Engineer: The target is a cytosolic protein from Bacillales, possibly just one domain of it: MYINMYDQQEETVTRFVGFVGNHRWDLAITQTQHFYGKCLVINIQSGRSAILNKEDLEEDKRHILAAQFGLTDEEETDELAEFLLGNLPQ

The starting binder is this nanobody: QVQLQESGGGSVQPGGSLTLSCAASGYTFSDYVMGWFRQAPGKENEGVAAIFQTGKVTTYADSVKGRFTISRDNAKDTVYLRMNSLKPEDTAIYYCASWGYDADRGIQYLYWGQGTQVTVSS

The predicted pose of the binder on its target:
């Protein structure tokens, strides 16, 4: 037996963006009202995701971002963070 | 109006150095990726270097790695390309470019400068 904590349906806009810097990225970025102004960001290749806004991309929080996306390289983490800073809503 | 104005081009001998500058105006410079592209006579336009919004992440074409350095000064709305160990094959018109994404409108923006000539010959 289970009890739902929430069960909602929403039509959303999802941007699919692939970019190549020093690494290749295939991302899905979904804006939703479910997470109070944060976006769902999915790394399509790894299947990992996080709920993010621009505050979550500050340098002192990038170790959290790295853990969320399974990244062990600081340079790779900075590339994702710097891309998202220019690509998430304010 | 968005404007990108390159400067610092010129003629040098092989092995020489130049620093290009690109002054930006008319928009929020720190929100945009900046880059340098070049076009040599009879060749396609190619990317040379790019620098992300905070300046922490940079990318380079393989042909210039170790010789060229891109940097930006967000307080001066200016991007730079320091070019060392120049070769005749670096001869081209160099263009500053600026690009970004407005997530609220879903629109990509791309701006180009007028270009500055770099000539490397003995």
């Amino acid at each position: 037996m289970y009890i739902n904590m929430y069960d909602q349906q929403e039509e959303t806009v999802t941007r699919f963006v692939g970019f190549v810097g020093n690494h290749r990225w295939d991302l899905a970025i979904t804006q939703t009202q479910h997470f109070y102004g944060k976006c769902l960001v999915i790394n399509i290749q790894s299947g990992r995701s996080a709920i993010l806004n621009k505050e979550d991309l500050e340098e002192d929080k990038r170790h959290i971002l790295a853990a969320q996306f399974g990244l062990t390289d600081e340079e790779e983490t900075d590339e994702l963070a710097e891309f998202l800073l220019g690509n998430l809503p304010q | 109006q968005v404007q990108l104005q390159e400067s610092g081009g010129g003629s040098v001998q092989p092995g020489g150095s130049l620093t290009l500058s690109c002054a930006a105006s008319g928009y929020t410079f720190s929100d945009y990726v900046m880059g340098w592209f070049r076009q040599a006579p009879g060749k396609e336009n190619e990317g040379v270097a790019a620098i992300f919004q905070t300046g922490k992440v940079t990318t380079y074409a393989d042909s210039v790695k170790g010789r060229f350095t891109i940097s930006r000064d967000n307080a001066k709305d200016t991007v730079y390309l320091r070019m060392n160990s120049l070769k005749p094959e670096d001869t081209a018109i160099y263009y500053c470019a600026s690009w970004g994404y407005d997530a609220d409108r879903g629109i990509q923006y791309l701006y180009w400068g007028q270009g500055t000539q770099v000539t490397v010959s003995s």

How does it sit?

Analyst: The structures and binding effects here are plausible, but all are computed rather than measured. With sequential numbering along each chain, the binder's CDR2 lies against a target helix carrying the acidic D78, E79 and E82, and reaches the loop at G21 and N22. CDR3 meets the target's R15 and the stretch from N87 to P89.

Engineer: Take V57I with T58I in CDR2. V57 rests on the target's D78, E79 and E82, and T58 has a backbone hydrogen bond to its N22.

Analyst: The pair is predicted to weaken binding sharply, and no reliable pose emerges. Larger, greasier side chains may not fit here, though either swap could be responsible.

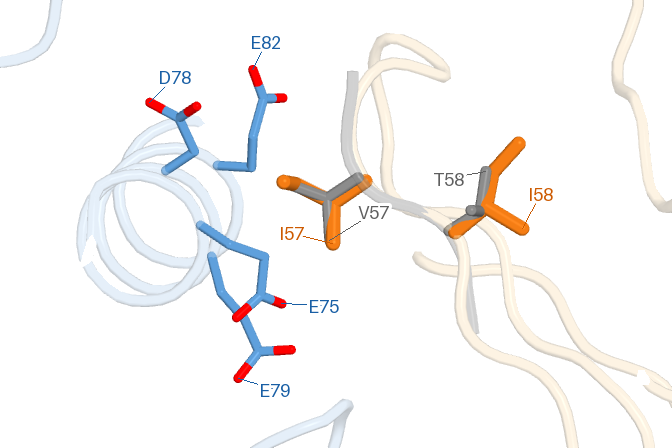
V57I and T58I near target D78, E79 and E82, with old side chains gray, new ones orange and target residues blue. Only one of the repeated predictions is pictured each time, with dashes for its possible hydrogen bonds; the discussion ignores those that don't recur across predictions.

Engineer: What about D104N in CDR3, where the aspartate only grazes the target's P89?

Analyst: It is predicted to strengthen binding and becomes the running best. The asparagine also just grazes P89, so contacts don't explain the gain. Shedding a negative charge may help against an acidic target.

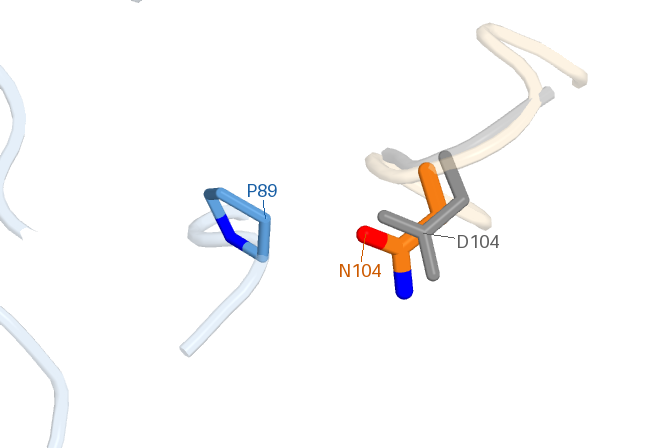
D104N beside target P89.

Engineer: Next, K56L with N104I? K56 forms salt bridges with the target's E59 and D78, close to its positive R62, while N104 brushes P89.

Analyst: This design is predicted to weaken binding greatly, leaving its placement uncertain. Leucine cannot form those salt bridges, a likely cost, although N104I may contribute.

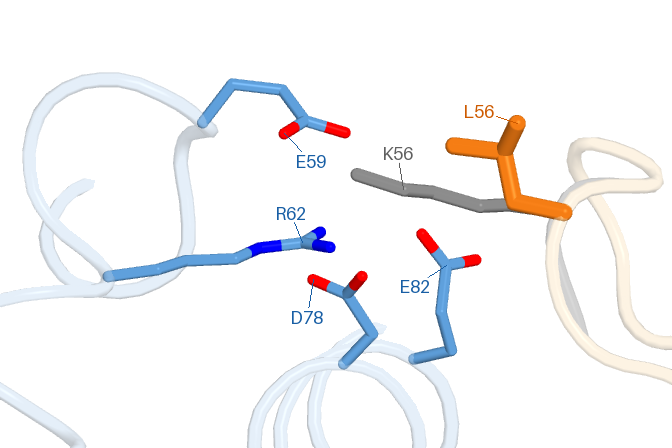
K56L overlaid on the earlier pose, with target E59, R62, D78 and E82.

Engineer: And F52L with V57R? F52, in CDR2, packs against the target's E82 and F83, and V57 lies on the acidic helix.

Analyst: Together they are predicted to weaken binding severely, with no dependable pose. Arginine suits the local charge but may be too bulky, or leucine may cover F83 less well than a ring does.

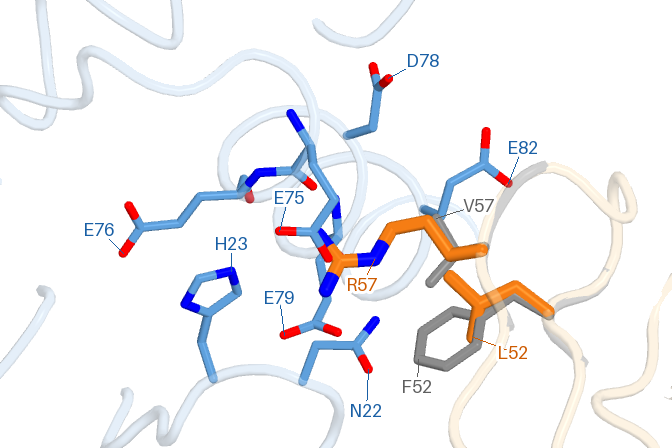
V57R and F52L overlaid on the earlier pose, near target D78, E79 and E82.

Engineer: How about F52I with T54A? F52 contacts the target's E82 and F83, and T54 hydrogen-bonds to that same glutamate.

Analyst: Again the design is predicted to weaken binding by a wide margin, and the pose is unresolved. Removing both a ring and a hydroxyl probably loosens the hold around E82.

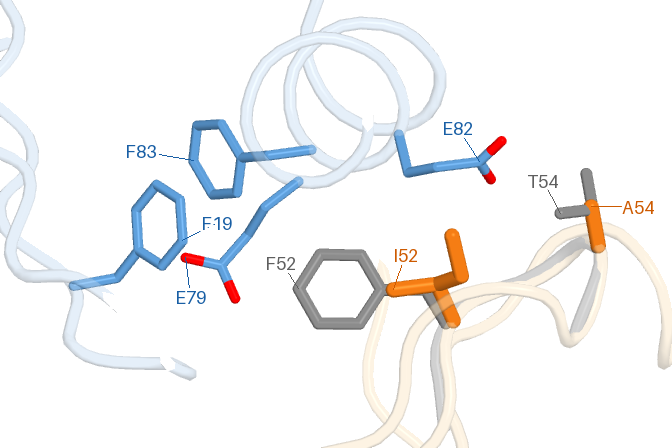
F52I and T54A overlaid on the earlier pose, with target E79, E82 and F83.

Engineer: In CDR3, Y101 lies against the target's R15 and N87. What does Y101W do?

Analyst: That swap alone is predicted to weaken binding drastically. There is no trustworthy pose to inspect, but being aromatic seems insufficient. Tyrosine's size or hydroxyl may matter.

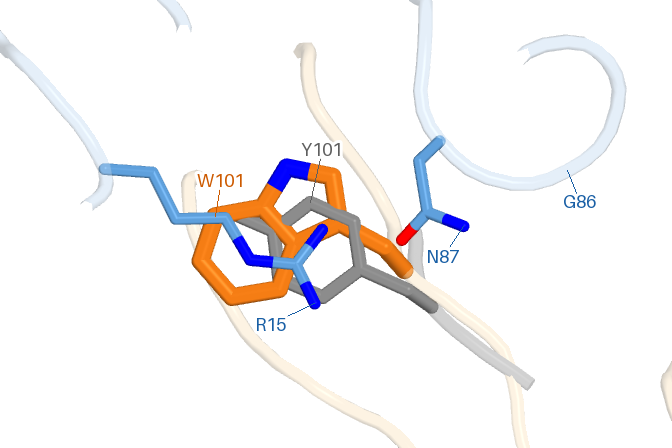
Y101W with target R15, G86 and N87.

Engineer: Consider F52S with T54L, replacing the ring on the target's E82 and F83 and the hydrogen bond to E82.

Analyst: They are predicted to weaken binding heavily, and the binder finds no clear position. Serine offers little packing surface and leucine's side chain cannot hydrogen-bond, so either could hurt.

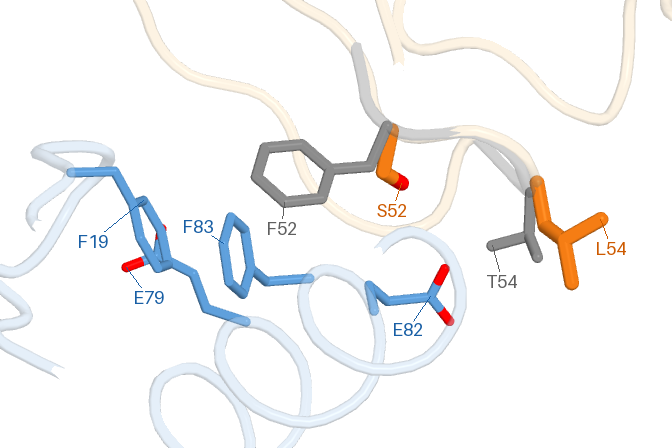
F52S and T54L overlaid on the earlier pose, with target E79, E82 and F83.

Engineer: What about K56Y, at the lysine that pairs with the target's E59 and D78?

Analyst: By itself it is predicted to weaken binding greatly, without a credible pose. A neutral ring is probably a poor substitute for a flexible positive chain between two carboxylates.

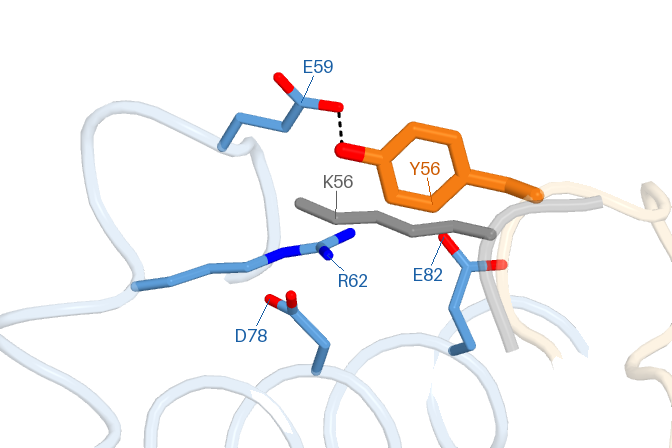
K56Y with target E59, R62, D78 and E82.

Engineer: Now F52Y with Y101E. The old rings meet the target's E82 and F83, and its R15 and N87, respectively.

Analyst: The combination is predicted to weaken binding sharply, and no pose is convincing. The added hydroxyl at 52 may fit badly, or the lost ring at 101 may be the trouble.

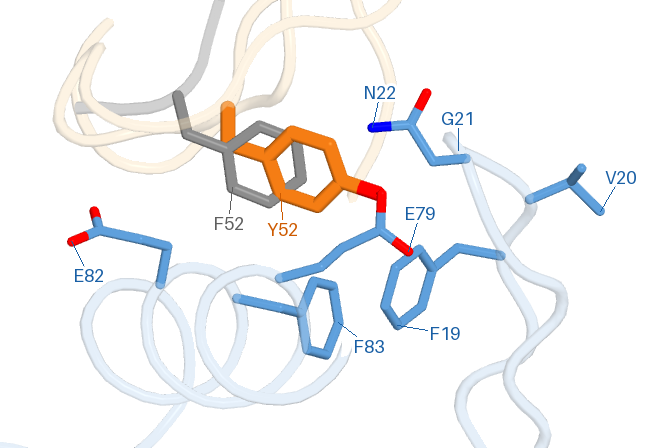
F52Y with target F19, E79, E82 and F83.

Engineer: And T54R with L110Q? T54 hydrogen-bonds to the target's E82, while L110 in CDR3 has no lasting target contact.

Analyst: This pair is predicted to strengthen binding, so both swaps enter the running best. R54 forms salt bridges with the target's E59 and E82 and packs on E82 and L85, despite the like charge of R62 nearby. The binder's K56 gains contact with E82, and its V57 leaves D78. Q110 makes no steady contact, so arginine's charge and reach are the likelier explanation, though neither swap is tested alone.

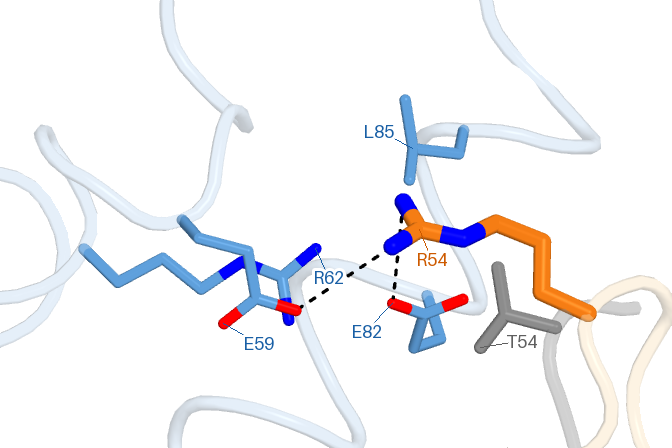
T54R with target E59, R62, E82 and L85.

Engineer: From there, F52I with K56F? F52 sits on the target's E82 and F83, and K56 bridges E59 and D78 while touching E82.

Analyst: The design is predicted to weaken binding severely and has no settled pose. R54 apparently cannot make up for losing both the ring at 52 and the charge at 56.

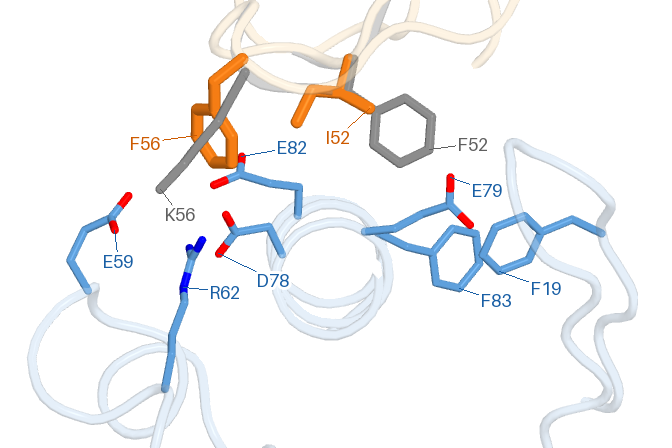
K56F and F52I overlaid on the earlier pose, with target E59, D78, E82 and F83.

Engineer: What of F52Y with Q108D? F52 packs on the target's E82 and F83, and Q108 in CDR3 skims its R15.

Analyst: These swaps are predicted to weaken binding greatly. Y52 keeps its packing and adds a hydrogen bond to the target's E79, D108 pairs with R15, and V57 regains D78. However, R54 trades its salt bridges with E59 and E82 for one with the target's E58 and a backbone hydrogen bond to E82, and K56 loses E82. That rearrangement may cost more than the new bonds provide.

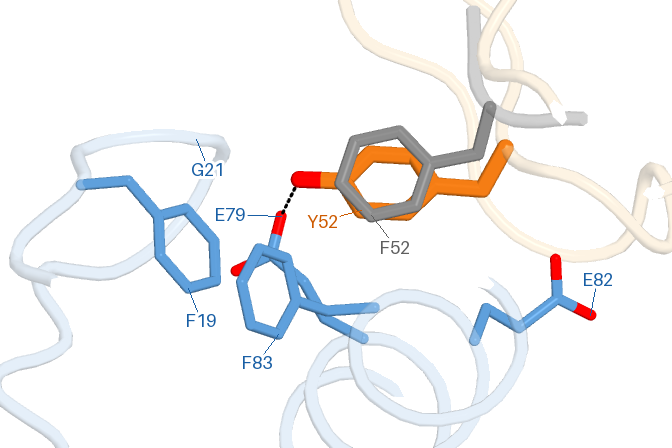
F52Y with target G21, E79, E82 and F83.

Engineer: How does K56Y fare with R54 present? The lysine now touches the target's E82 as well as bridging E59 and D78.

Analyst: Here too it is predicted to weaken binding drastically, with the pose in doubt. The two positive residues do not seem interchangeable.

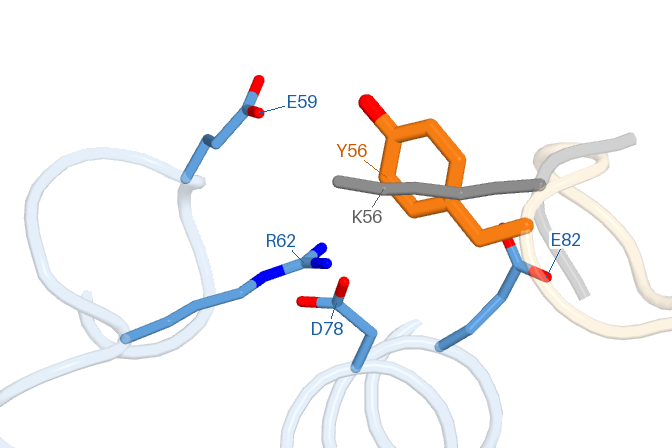
K56Y among target E59, R62, D78 and E82.

Engineer: And Y101E alone, replacing the ring against the target's R15 and N87?

Analyst: It is predicted to weaken binding heavily and yields no reliable pose. Glutamate could in principle pair with R15, but with tryptophan also faring badly, tyrosine's particular fit probably matters more.

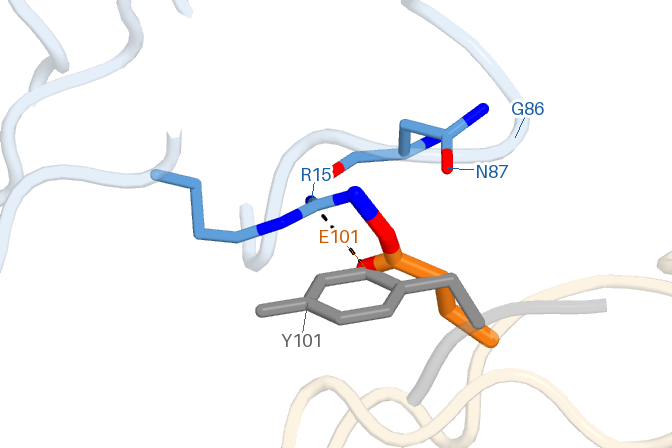
Y101E with target R15, G86 and N87.

Engineer: Take T59I with Q108Y. The binder's T59, in CDR2, rests on the target's G21, and Q108 only brushes R15.

Analyst: The design is predicted to strengthen binding and takes over as the running best. I59 still rests on G21, and Y108 has no steady target contact. Isoleucine may cover the glycine's exposed backbone better, but the contacts don't show which swap helps.

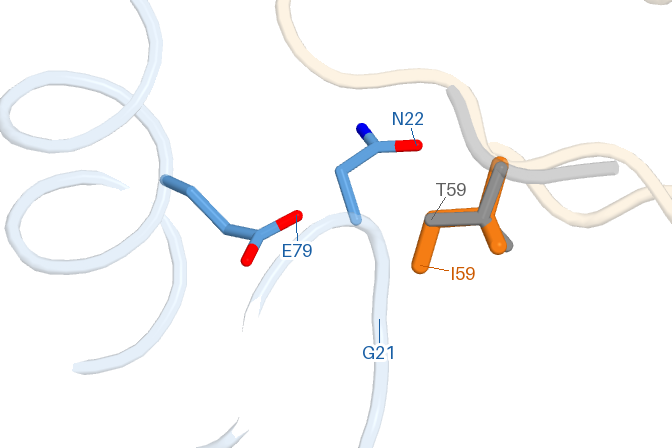
T59I with target G21, N22 and E79.

Engineer: What about F52E with R54L? F52 meets the target's E82 and F83, and R54 bridges E59 and E82 while touching L85.

Analyst: They are predicted to weaken binding sharply, with no clear placement. Putting a carboxylate beside the acidic helix while removing a positive charge probably works against the interface twice.

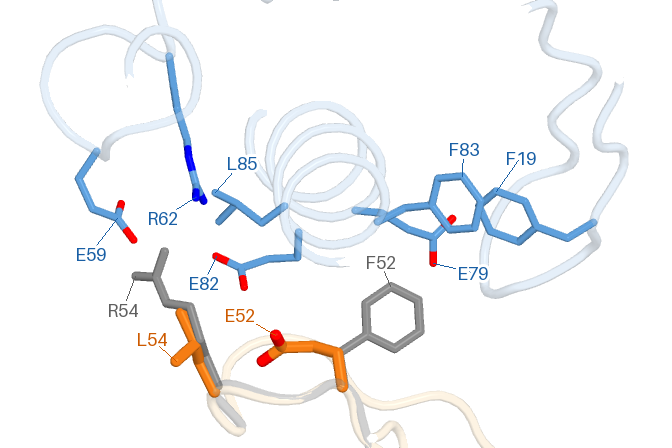
R54L and F52E overlaid on the earlier pose, with target E59, E82, F83 and L85.

Engineer: And A103F in CDR3? The alanine packs on the target's L88 and P89 and now has a backbone hydrogen bond to Q31.

Analyst: It is predicted to weaken binding, clearly though less severely. F103 packs on the target's I29, Q31 and P89 but loses L88 and the hydrogen bond. The ring may push the loop away from where alanine lets it sit.

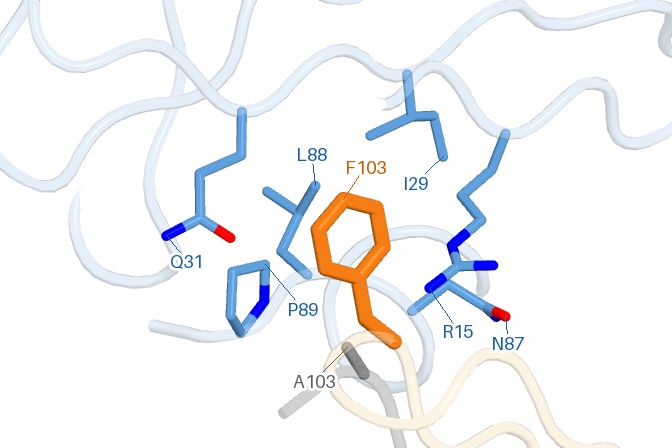
A103F with target I29, Q31, L88 and P89.

Engineer: Which design is best overall?

Analyst: The one carrying T54R, T59I, D104N, Q108Y and L110Q. It is predicted to strengthen binding greatly over the start, with a confidently modelled interface: QVQLQESGGGSVQPGGSLTLSCAASGYTFSDYVMGWFRQAPGKENEGVAAIFQRGKVTIYADSVKGRFTISRDNAKDTVYLRMNSLKPEDTAIYYCASWGYDANRGIYYQYWGQGTQVTVSS

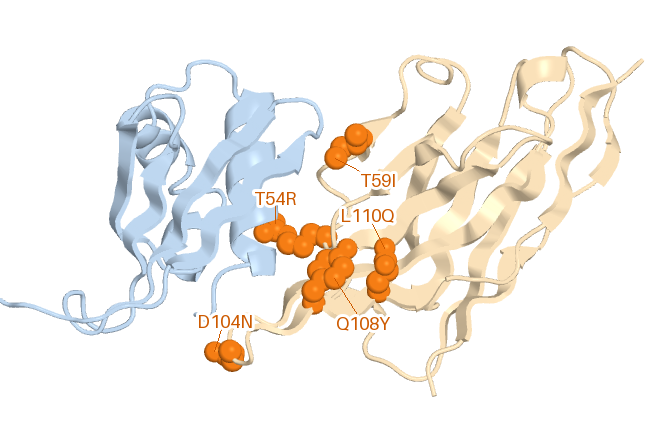
The final complex, with the target pale blue, the binder pale orange and the changed side chains as orange spheres.

Engineer: So what does this target want from a binder?

Analyst: The predictions favor positive CDR2 side chains facing the target's E59 and E82, with lysine at 56 and probably arginine at 54. They favor keeping F52 against the target's F83, V57 on the helix and T58 by N22, though these are only ever changed alongside other swaps. Isoleucine suits the contact with G21. In CDR3, they favor tyrosine at 101 against the target's R15 and N87, a small residue at 103 by L88 and P89, and asparagine over aspartate at 104. They argue against neutralizing 56, replacing Y101, enlarging 103, or adding polar contacts at the expense of R54's salt bridges.